# An antibody Fv against a bacterial acylphosphatase

The target is a bacterial acylphosphatase, a small enzyme that hydrolyzes acyl phosphates. The site addressed by the antibody runs along a helix, through a loop and into the strand that follows.

Target sequence: MAVKSYKAVIKGIVQGVNFRNFTKLEADRIGIKGYVRNTADGHVEAFLEGEEDLIREIVSIVHTGPLHSTVNEVKLYEQKNLSNFKDFKVIR

Starting Fv: VH: EVTLKESGPALVKPTQTLTLTCTFSGFSLSTSRVGAGWIRQPPGKALEWLANIFEYDNKVYNPSLKNRLTISKDTSKNQVVLTMTNMDPVDTATYYCARVFRSAFAVWGQGTMVTVSS VL: DIQMTQSPSSLSASVGDRVTITCLASEDVYFFLAWYQQKPGKAPKLLIYAADRLQSGVPSRFSGSGSGTDYTLTISSLQPEDFATYYCQQVSYYPRTFGGGTKVEIK

The two are predicted to dock like this:
Amino acid sequence: MAVKSYKAVIKGIVQGVNFRNFTKLEADRIGIKGYVRNTADGHVEAFLEGEEDLIREIVSIVHTGPLHSTVNEVKLYEQKNLSNFKDFKVIR
Amino acid sequence: EVTLKESGPALVKPTQTLTLTCTFSGFSLSTSRVGAGWIRQPPGKALEWLANIFEYDNKVYNPSLKNRLTISKDTSKNQVVLTMTNMDPVDTATYYCARVFRSAFAVWGQGTMVTVSS
Amino acid sequence: DIQMTQSPSSLSASVGDRVTITCLASEDVYFFLAWYQQKPGKAPKLLIYAADRLQSGVPSRFSGSGSGTDYTLTISSLQPEDFATYYCQQVSYYPRTFGGGTKVEIK
């Protein structure tokens, strides 16, 4: 399994619904590294680094989202280089 | 083995509300976190997605149906329920419920044919 | 909404043939693509999820491939029980959308 790095842009009713903490809990459980943040234009942005099958799992979970969220789309951008994150963080 | 079965009326008059029930067998909705969805297929036509309900009770509806849909879980009866208001003859179709897994519909019920006519 | 265009709409093939069905999405659906088989009078059955992952219990002659907007279902050696209609579905965006179907006839 190759280690991959993706940027995910998550659109919908996704801010103010505990989305970042939900993502961190699932990332820690699965073993995905990276970070998640709210964007100024009302989206959630996540950087996801790990084995490809684990990334597919976390992205599927993020499509579901937490209670009170609505996820309309998730756009994925494969990164050319690994960032070598050591853990998964919630950031601003 | 997990199975799903749809139940509801075979014939509905225009303007009436359709209620369909999907009964799960082989596990309990009260103790398992399960995503589910509803899909319909008009006779001889392609599949159309209607709604999903997820393990965290998040709900998503096909916007083309103009808020005619309501999806819910009744864990005490091990059921997922779909309600569709203001039925019209164009809504005549086989209605399926299915279990969501890895975003896909992994297990389907057998389907129930609903005819909308006067 | 994401339009899913399947081709061909129908095909005839002999037992043992390699069959290829294509699905074109109007936007990148990444790996969120499923394939279903539907026999007359029956519910659909999941064959492939996440573009190229074989569902448990599905024969290995079925495979999925593709990325971006272009996806393919392949049956490496067609069997008599494979006559059916095949549907792709994108699960990257809401609303979830299906292709129009490909009817595979044996002969």
């Amino acid at each position: 399994m190759a280690v991959k790095s993706y940027k995910a842009v998550i659109k919908g009713i996704v801010q103010g619904v505990n989305f970042r903490n939900f993502t961190k809990l699932e990332a820690d459980r699965i073993g995905i590294k990276g970070y998640v943040r709210n964007t100024a234009d009302g989206h959630v942005e996540a950087f996801l680094e790990g084995e490809e099958d684990l990334i597919r799992e976390i992205v599927s979970i993020v499509h579901t989202g937490p209670l009170h969220s609505t996820v309309n789309e998730v756009k994925l951008y494969e990164q050319k280089n690994l960032s070598n994150f050591k853990d998964f963080k919630v950031i601003r | 083995e997990v199975t799903l079965k749809e139940s509801g009326p075979a014939l509905v008059k225009p303007t009436q509300t359709l209620t369909l029930t999907c009964t799960f067998s082989g596990f309990s909705l009260s103790t398992s976190r399960v995503g589910a969805g509803w899909i319909r297929q008009p006779p001889g036509k392609a599949l159309e997605w209607l709604a999903n309900i997820f393990e965290y009770d998040n709900k998503v509806y096909n916007p083309s149906l103009k808020n005619r849909l309501t999806i819910s879980k009744d864990t005490s009866k091990n059921q997922v329920v779909l309600t569709m208001t203001n039925m019209d003859p164009v809504d005549t179709a086989t209605y399926y419920c299915a279990r969501v897994f890895r975003s896909a519909f992994a297990v389907w019920g057998q389907g129930t044919m609903v005819t909308v006519s006067s | 909404d994401i339009q899913m265009t399947q081709s061909p709409s129908s095909l005839s093939a002999s037992v043992g043939d390699r069959v290829t069905i294509t699905c074109l999405a109007s936007e990148d659906v990444y790996f969120f693509l499923a394939w279903y088989q539907q026999k007359p009078g029956k519910a659909p059955k999941l064959l492939i999820y996440a573009a190229d992952r074989l569902q448990s219990g599905v024969p290995s002659r079925f495979s999925g491939s593709g990325s971006g907007t272009d996806y393919t279902l392949t049956i490496s050696s067609l069997q008599p029980e494979d006559f059916a209609t095949y549907y792709c579905q994108q699960v990257s965006y809401y609303p979830r959308t299906f292709g129009g179907g490909t009817k595979v006839e044996i002969k």

Nothing here has been measured: the structures and all effects on binding are a model's predictions.

Antibody residues are marked HC (heavy chain) or LC (light chain), and unmarked residues belong to the target. Numbering runs sequentially along each chain and follows no antibody scheme. Each variant is built on and compared with the template, the best design so far, which at first is the starting Fv.

## CDR-L2 and CDR-H2 on the flanks of the site

With glycine in place of LC Asp52, the variant ranks worse. In the template, this CDR-L2 aspartate forms a salt bridge with Arg56 on the target helix. Glycine has no side chain to pair with the arginine, and its position in the model is uncertain. The missing charge pair is the likely cost, though a more flexible loop could contribute. The aspartate stays.

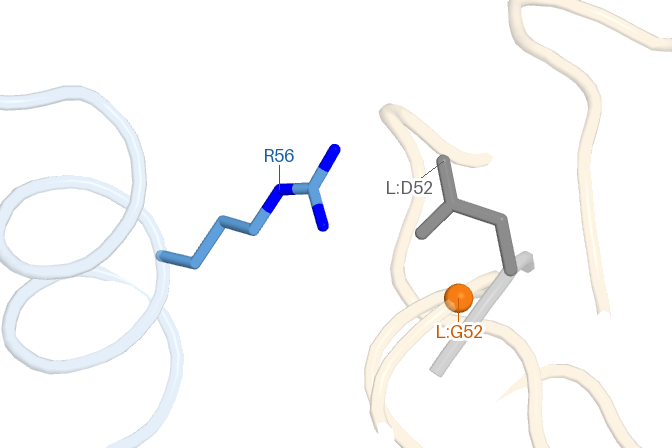
Glycine in place of LC Asp52 near target Arg56, with the old side chain in gray, the new residue in orange and the target in blue. Here and below, any dashes link polar atoms that lie close in one sampled model; some don't hold up in repeat predictions, and the text doesn't count them.

Computed binding goes down with threonine in place of HC Tyr56. The CDR-H2 tyrosine rests against Phe22, outside the main helix and strand, whereas the threonine cannot be placed reliably. A short, branched side chain probably lacks the reach and surface of the aromatic ring. The template is unchanged.

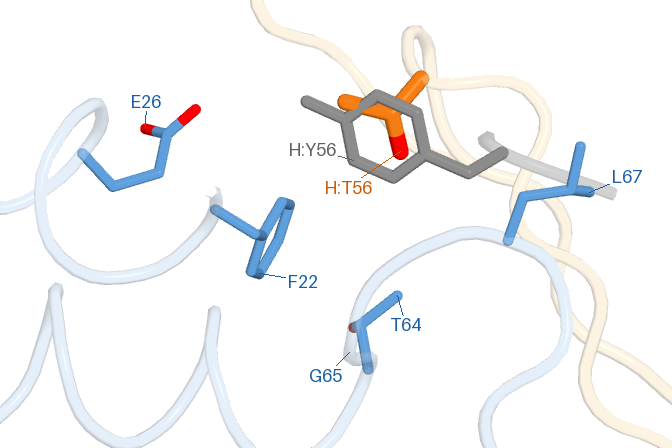
Threonine in place of HC Tyr56, shown with target Phe22, Glu26, Thr64, Gly65 and Leu67.

## CDR-L3 along the strand

Isoleucine in place of LC Tyr94 ranks far better. The tyrosine lies against Val71 while its backbone hydrogen-bonds to the backbone of Asn72. Isoleucine keeps that bond and packs against Asn72 itself. Elsewhere, HC Arg102 gains contact with Glu57, and HC Asn58 loses its hydrogen bond to the Pro66 backbone.

Beta-branched residues favor an extended backbone, so isoleucine may steady the pairing with the target strand, although the contacts alone do not explain so large a gain. This variant becomes the template.

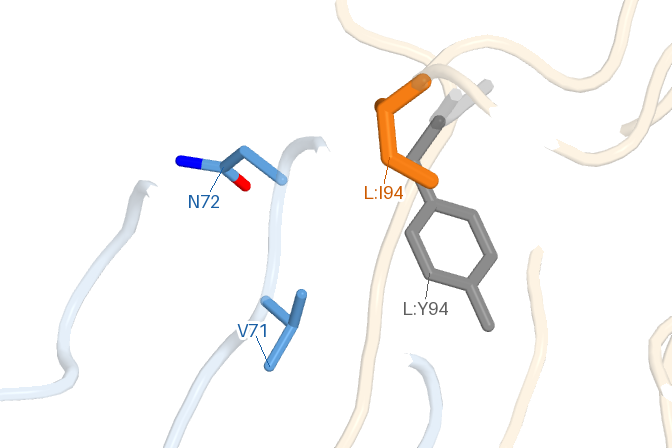
Isoleucine in place of LC Tyr94, beside target Val71 and Asn72.

With asparagine in place of LC Ser92, computed binding goes up sharply. In the current template, serine only grazes His63, Glu73 and Val74. Asparagine hydrogen-bonds to His63 and to the backbone of Val74, and a salt bridge also appears between HC Arg33 and Glu26.

An amide reaches farther than a serine hydroxyl and has separate donor and acceptor groups. That plausibly lets it engage the helix and the strand at once. The substitution joins LC Ile94 in the template.

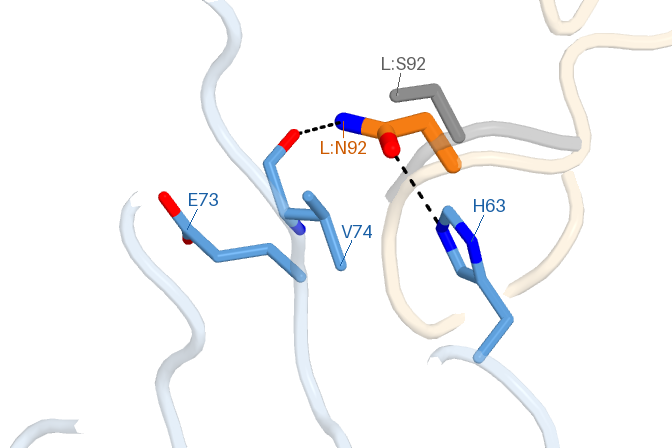
Asparagine in place of LC Ser92, with target His63, Glu73 and Val74.

## The helix face around Ser60 and His63

A variant combining histidine in place of HC Phe54 with asparagine in place of LC Phe32 ranks far worse. The histidine sits against Thr64, as the phenylalanine does. In CDR-L1, however, the ring of LC Phe32 covers Val59 and His63, which the smaller, polar asparagine hardly reaches. The salt bridge from HC Arg33 to Glu26 also disappears. Lost packing on the helix is a reasonable explanation, but neither substitution is tested alone. Neither is kept.

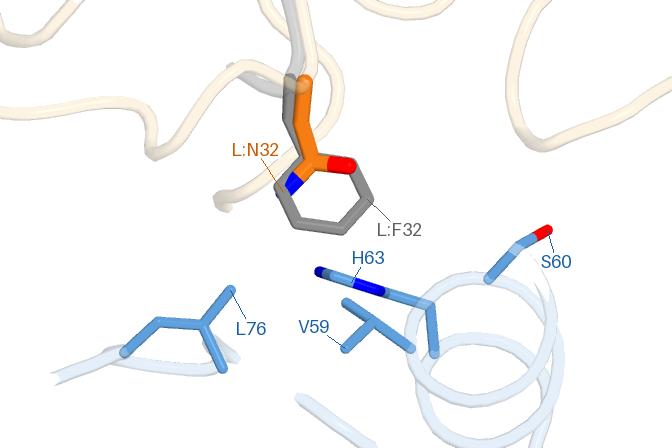
Asparagine in place of LC Phe32, with target Val59, Ser60, His63 and Leu76.

Alanine in place of HC Ser30, together with leucine in place of HC Ser103, is computed to be favorable. HC position 30, in CDR-H1, makes no lasting target contact with either side chain. In CDR-H3, serine only brushes Ser60 and His63, while leucine packs against both.

Contacts with the target loop shift as well. HC Asn58 settles against Pro66 and Leu67 and regains its bond to the Pro66 backbone, while HC Tyr56 loses contact with those residues. HC Arg33 gives up its salt bridge to Glu26. Leucine may be filling space over the helix, but the gain belongs to the pair, and both substitutions enter the template.

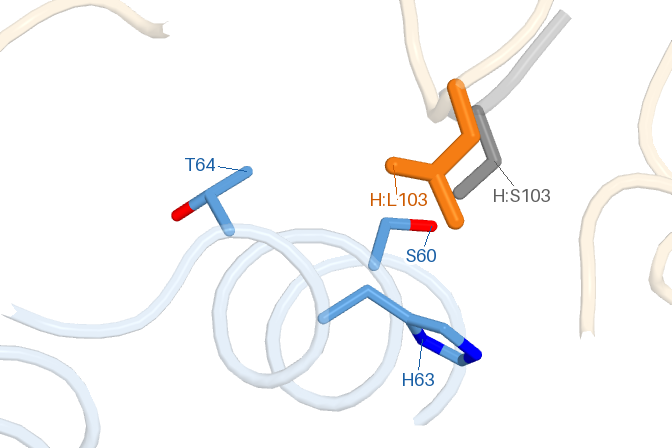
Leucine in place of HC Ser103, with target Ser60, His63 and Thr64.

## Arginines facing the helix

Serine in place of HC Arg102 leaves computed binding about the same. This CDR-H3 arginine forms a salt bridge with Asp53 and leans on Glu57, whereas serine makes only a glancing contact with Ser60. LC Arg53 also stops packing against Arg56. The bridge may be worth little overall, as is common when water competes for both charges and a long side chain must be held still. The template keeps its arginine.

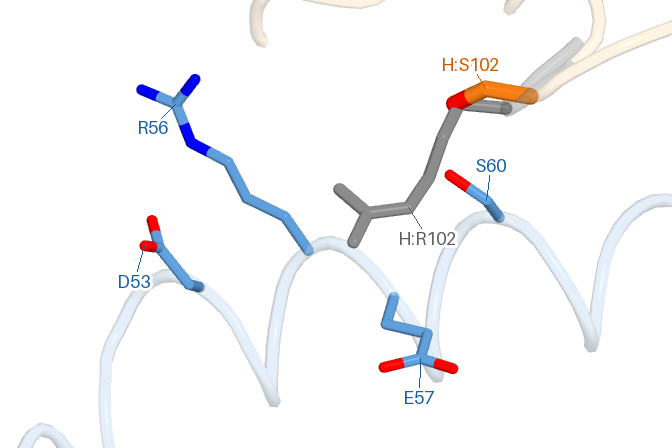
Serine in place of HC Arg102, with target Asp53, Arg56, Glu57 and Ser60.

With serine in place of LC Arg96, the variant ranks about level with the template. The CDR-L3 arginine only skims His63, and serine has no steady contact with the target. There seems to be little to lose here, and the substitution is not adopted.

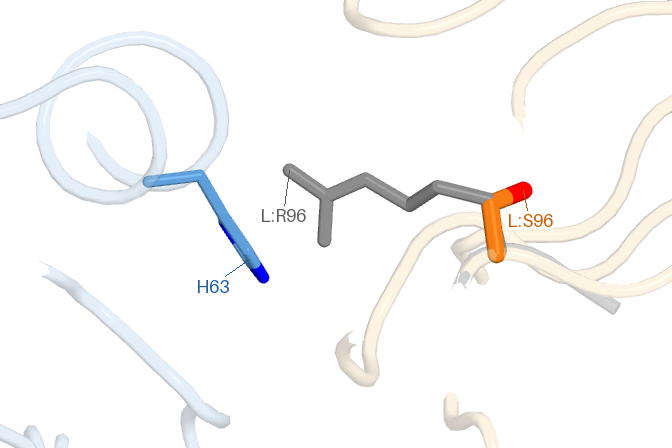
Serine in place of LC Arg96, near target His63.

Tyrosine in place of LC Arg53 is computed to be roughly neutral. The CDR-L2 arginine pairs with Asp53 but also lies against Arg56, bringing like charges together. Tyrosine hydrogen-bonds to Asp53 and packs against both residues. Farther off, LC Phe32 gains contact with Val74, while HC Asn58 loses its hold on Pro66 and Leu67. Relief of the repulsion and the added packing may just offset the losses. The template stays as it is.

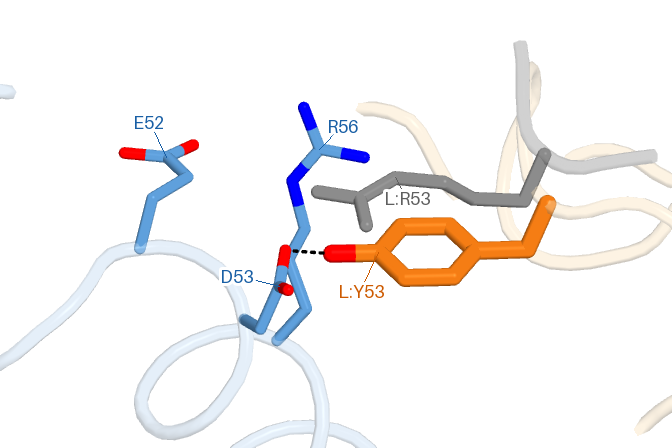
Tyrosine in place of LC Arg53, with target Glu52, Asp53 and Arg56.

## His63 and Thr64 at the helix's C terminus

Computed binding goes down steeply with isoleucine in place of HC Leu103 and aspartate in place of LC Phe32. Isoleucine preserves the packing on Ser60 and His63. Aspartate touches His63 and hydrogen-bonds to it, but gives up the ring's contact with Val59. HC Asn58 loses its packing on Leu67 and its bonds to the backbones of Pro66 and Ser69.

New contacts do appear: salt bridges from HC Arg102 to Glu57 and from LC Arg53 to Glu52, and packing of LC Asn92 on His63. They evidently do not compensate. Placing a carboxylate beside a nonpolar patch is probably costly because it must shed water, though the isoleucine could share the blame. Both substitutions are dropped.

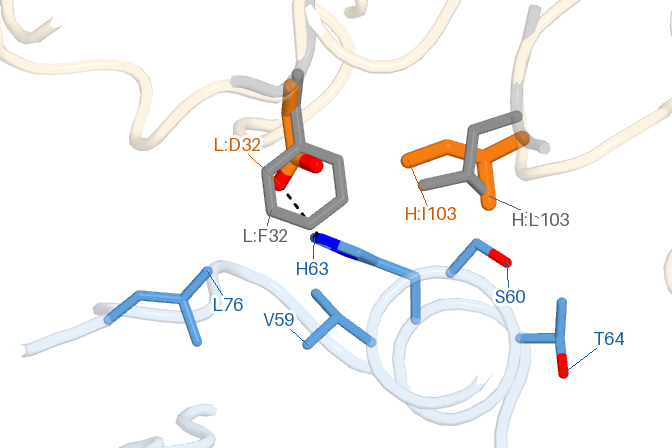
Aspartate in place of LC Phe32 and isoleucine in place of HC Leu103, with target Val59, Ser60, His63, Thr64 and Leu76.

In CDR-H2, lysine in place of HC Phe54 plus arginine in place of HC Glu55 ranks far worse. Lysine keeps the contact with Thr64 and adds a hydrogen bond to the His63 backbone. The arginine, like the glutamate, scarcely meets Thr64. HC Tyr56 gains contact with Pro66, but HC Asn58 loses its packing on Pro66 and Leu67 and a hydrogen bond to Ser69. Removing the ring while introducing adjacent positive charges may unsettle CDR-H2 against the target loop. The template is retained.

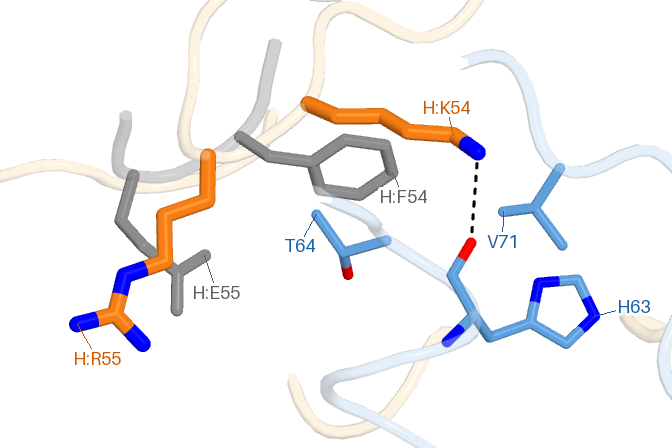
Lysine in place of HC Phe54 and arginine in place of HC Glu55, with target His63, Thr64 and Val71.

## CDR-H3 beside Asp53 and Glu57

Lysine in place of HC Arg102 makes little difference to the ranking. Although it keeps the positive charge, lysine does not reproduce the salt bridge to Asp53 and only grazes Glu57. LC Glu27 gains a salt bridge with Lys75, while packing is lost between HC Leu103 and Ser60 and between LC Arg53 and Arg56. As with serine, the bridge from this position appears dispensable. The lysine is not carried forward.

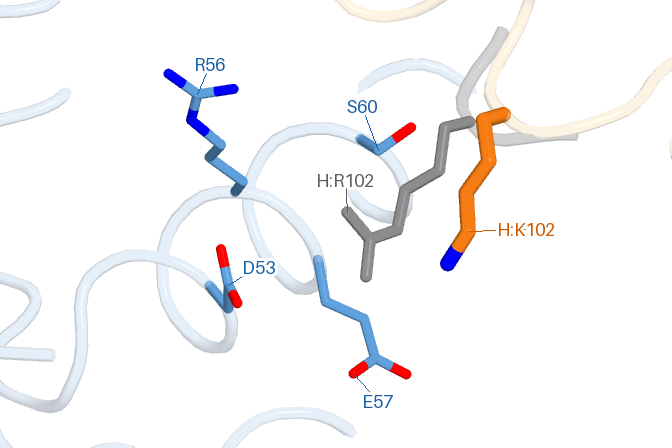
Lysine in place of HC Arg102, with target Asp53, Arg56, Glu57 and Ser60.

With tyrosine in place of HC Arg102, computed binding is essentially unchanged. The ring maintains contact with Glu57 but cannot form the salt bridge, and HC Leu103 and LC Arg53 lose the same packing as in the lysine variant. Small, charged and aromatic side chains all fare alike, which suggests a tolerant position. Arginine remains in the template.

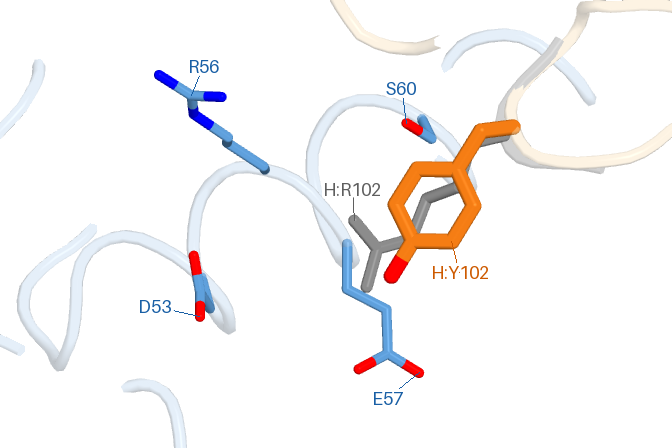
Tyrosine in place of HC Arg102, with target Asp53, Arg56, Glu57 and Ser60.

## CDR-H2 at Thr64 and CDR-L3 at Glu73

Pairing lysine in place of HC Phe54 with histidine in place of LC Tyr93 is computed to be unfavorable. Histidine lies against Glu73 as the tyrosine does, and lysine again touches Thr64 and bonds to the His63 backbone. HC Glu55 gains packing on Thr64 and LC Phe32 on Val74, but HC Asn58 no longer packs against Pro66 and Leu67.

Both variants with HC Lys54 fall behind, which casts suspicion on the lysine without isolating it. The lost HC Asn58 packing is unlikely to be the whole reason, since the neutral LC Tyr53 variant loses it too. The pair is set aside.

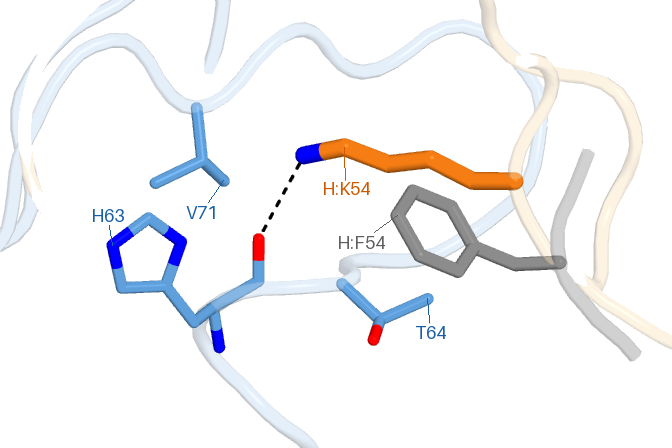
Lysine in place of HC Phe54, with target His63, Thr64 and Val71.

A variant with lysine in place of HC Glu55 ranks about the same as the template. Glutamate has only a marginal contact with Thr64, lysine has no consistent partner, and HC Asn58 loses its bond to the Pro66 backbone. Charge reversal here seems tolerated, so by itself it probably does not explain the large drop with HC Lys54 and HC Arg55. The glutamate stays.

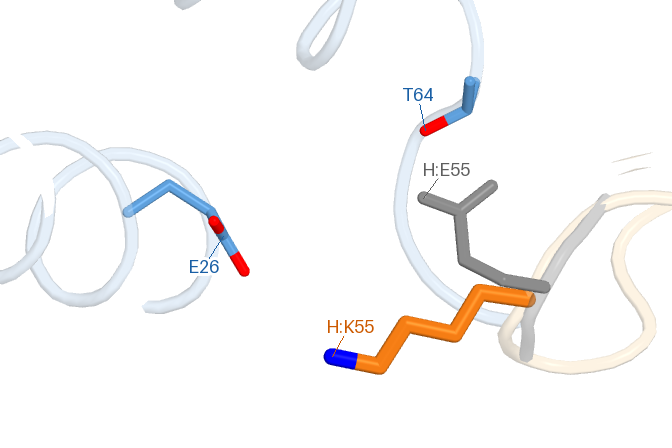
Lysine in place of HC Glu55, with target Glu26 and Thr64.

## The whole interface

The best design overall carries isoleucine in place of LC Tyr94, asparagine in place of LC Ser92, alanine in place of HC Ser30 and leucine in place of HC Ser103. It ranks far better than the starting Fv, and its interface is predicted with confidence.

Final Fv: VH: EVTLKESGPALVKPTQTLTLTCTFSGFSLATSRVGAGWIRQPPGKALEWLANIFEYDNKVYNPSLKNRLTISKDTSKNQVVLTMTNMDPVDTATYYCARVFRLAFAVWGQGTMVTVSS VL: DIQMTQSPSSLSASVGDRVTITCLASEDVYFFLAWYQQKPGKAPKLLIYAADRLQSGVPSRFSGSGSGTDYTLTISSLQPEDFATYYCQQVNYIPRTFGGGTKVEIK

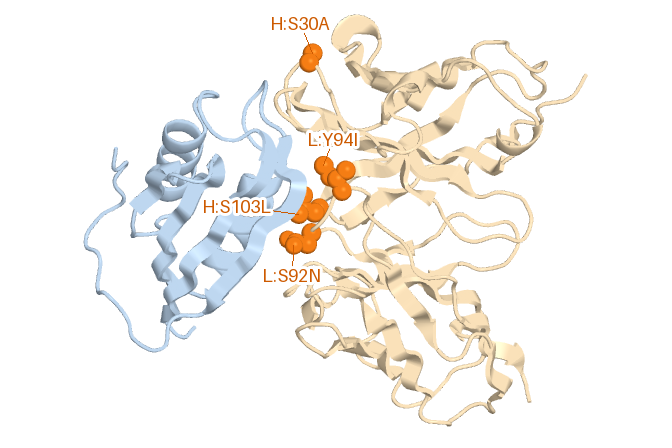
The final complex, with the target in pale blue, the antibody in pale orange and the side chains that differ from the start as orange spheres.

## What this target wants from a binder

Along the strand, the predictions favor isoleucine at LC 94, pairing backbone to backbone with Asn72, and an asparagine amide at LC 92 that links His63 to the Val74 backbone. Each brings a large computed gain as a single substitution.

On the helix face, they favor sizable nonpolar side chains: LC Phe32 over Val59 and His63, HC Leu103 over Ser60 and His63, and HC Phe54 against Thr64. This evidence is less direct because it comes from paired substitutions. LC Tyr30 and LC Phe31 by Leu76, and HC Asn58 on the target loop, also contribute to the modelled interface but are never varied.

Among the charges, the predictions favor keeping LC Asp52 opposite Arg56, whereas HC Arg102, HC Glu55, LC Arg53 and LC Arg96 tolerate the single substitutions tried. They argue against removing that aspartate, shortening HC Tyr56 to threonine, or trading the rings of LC Phe32 and HC Phe54 for polar or charged groups, even when the trade adds a hydrogen bond.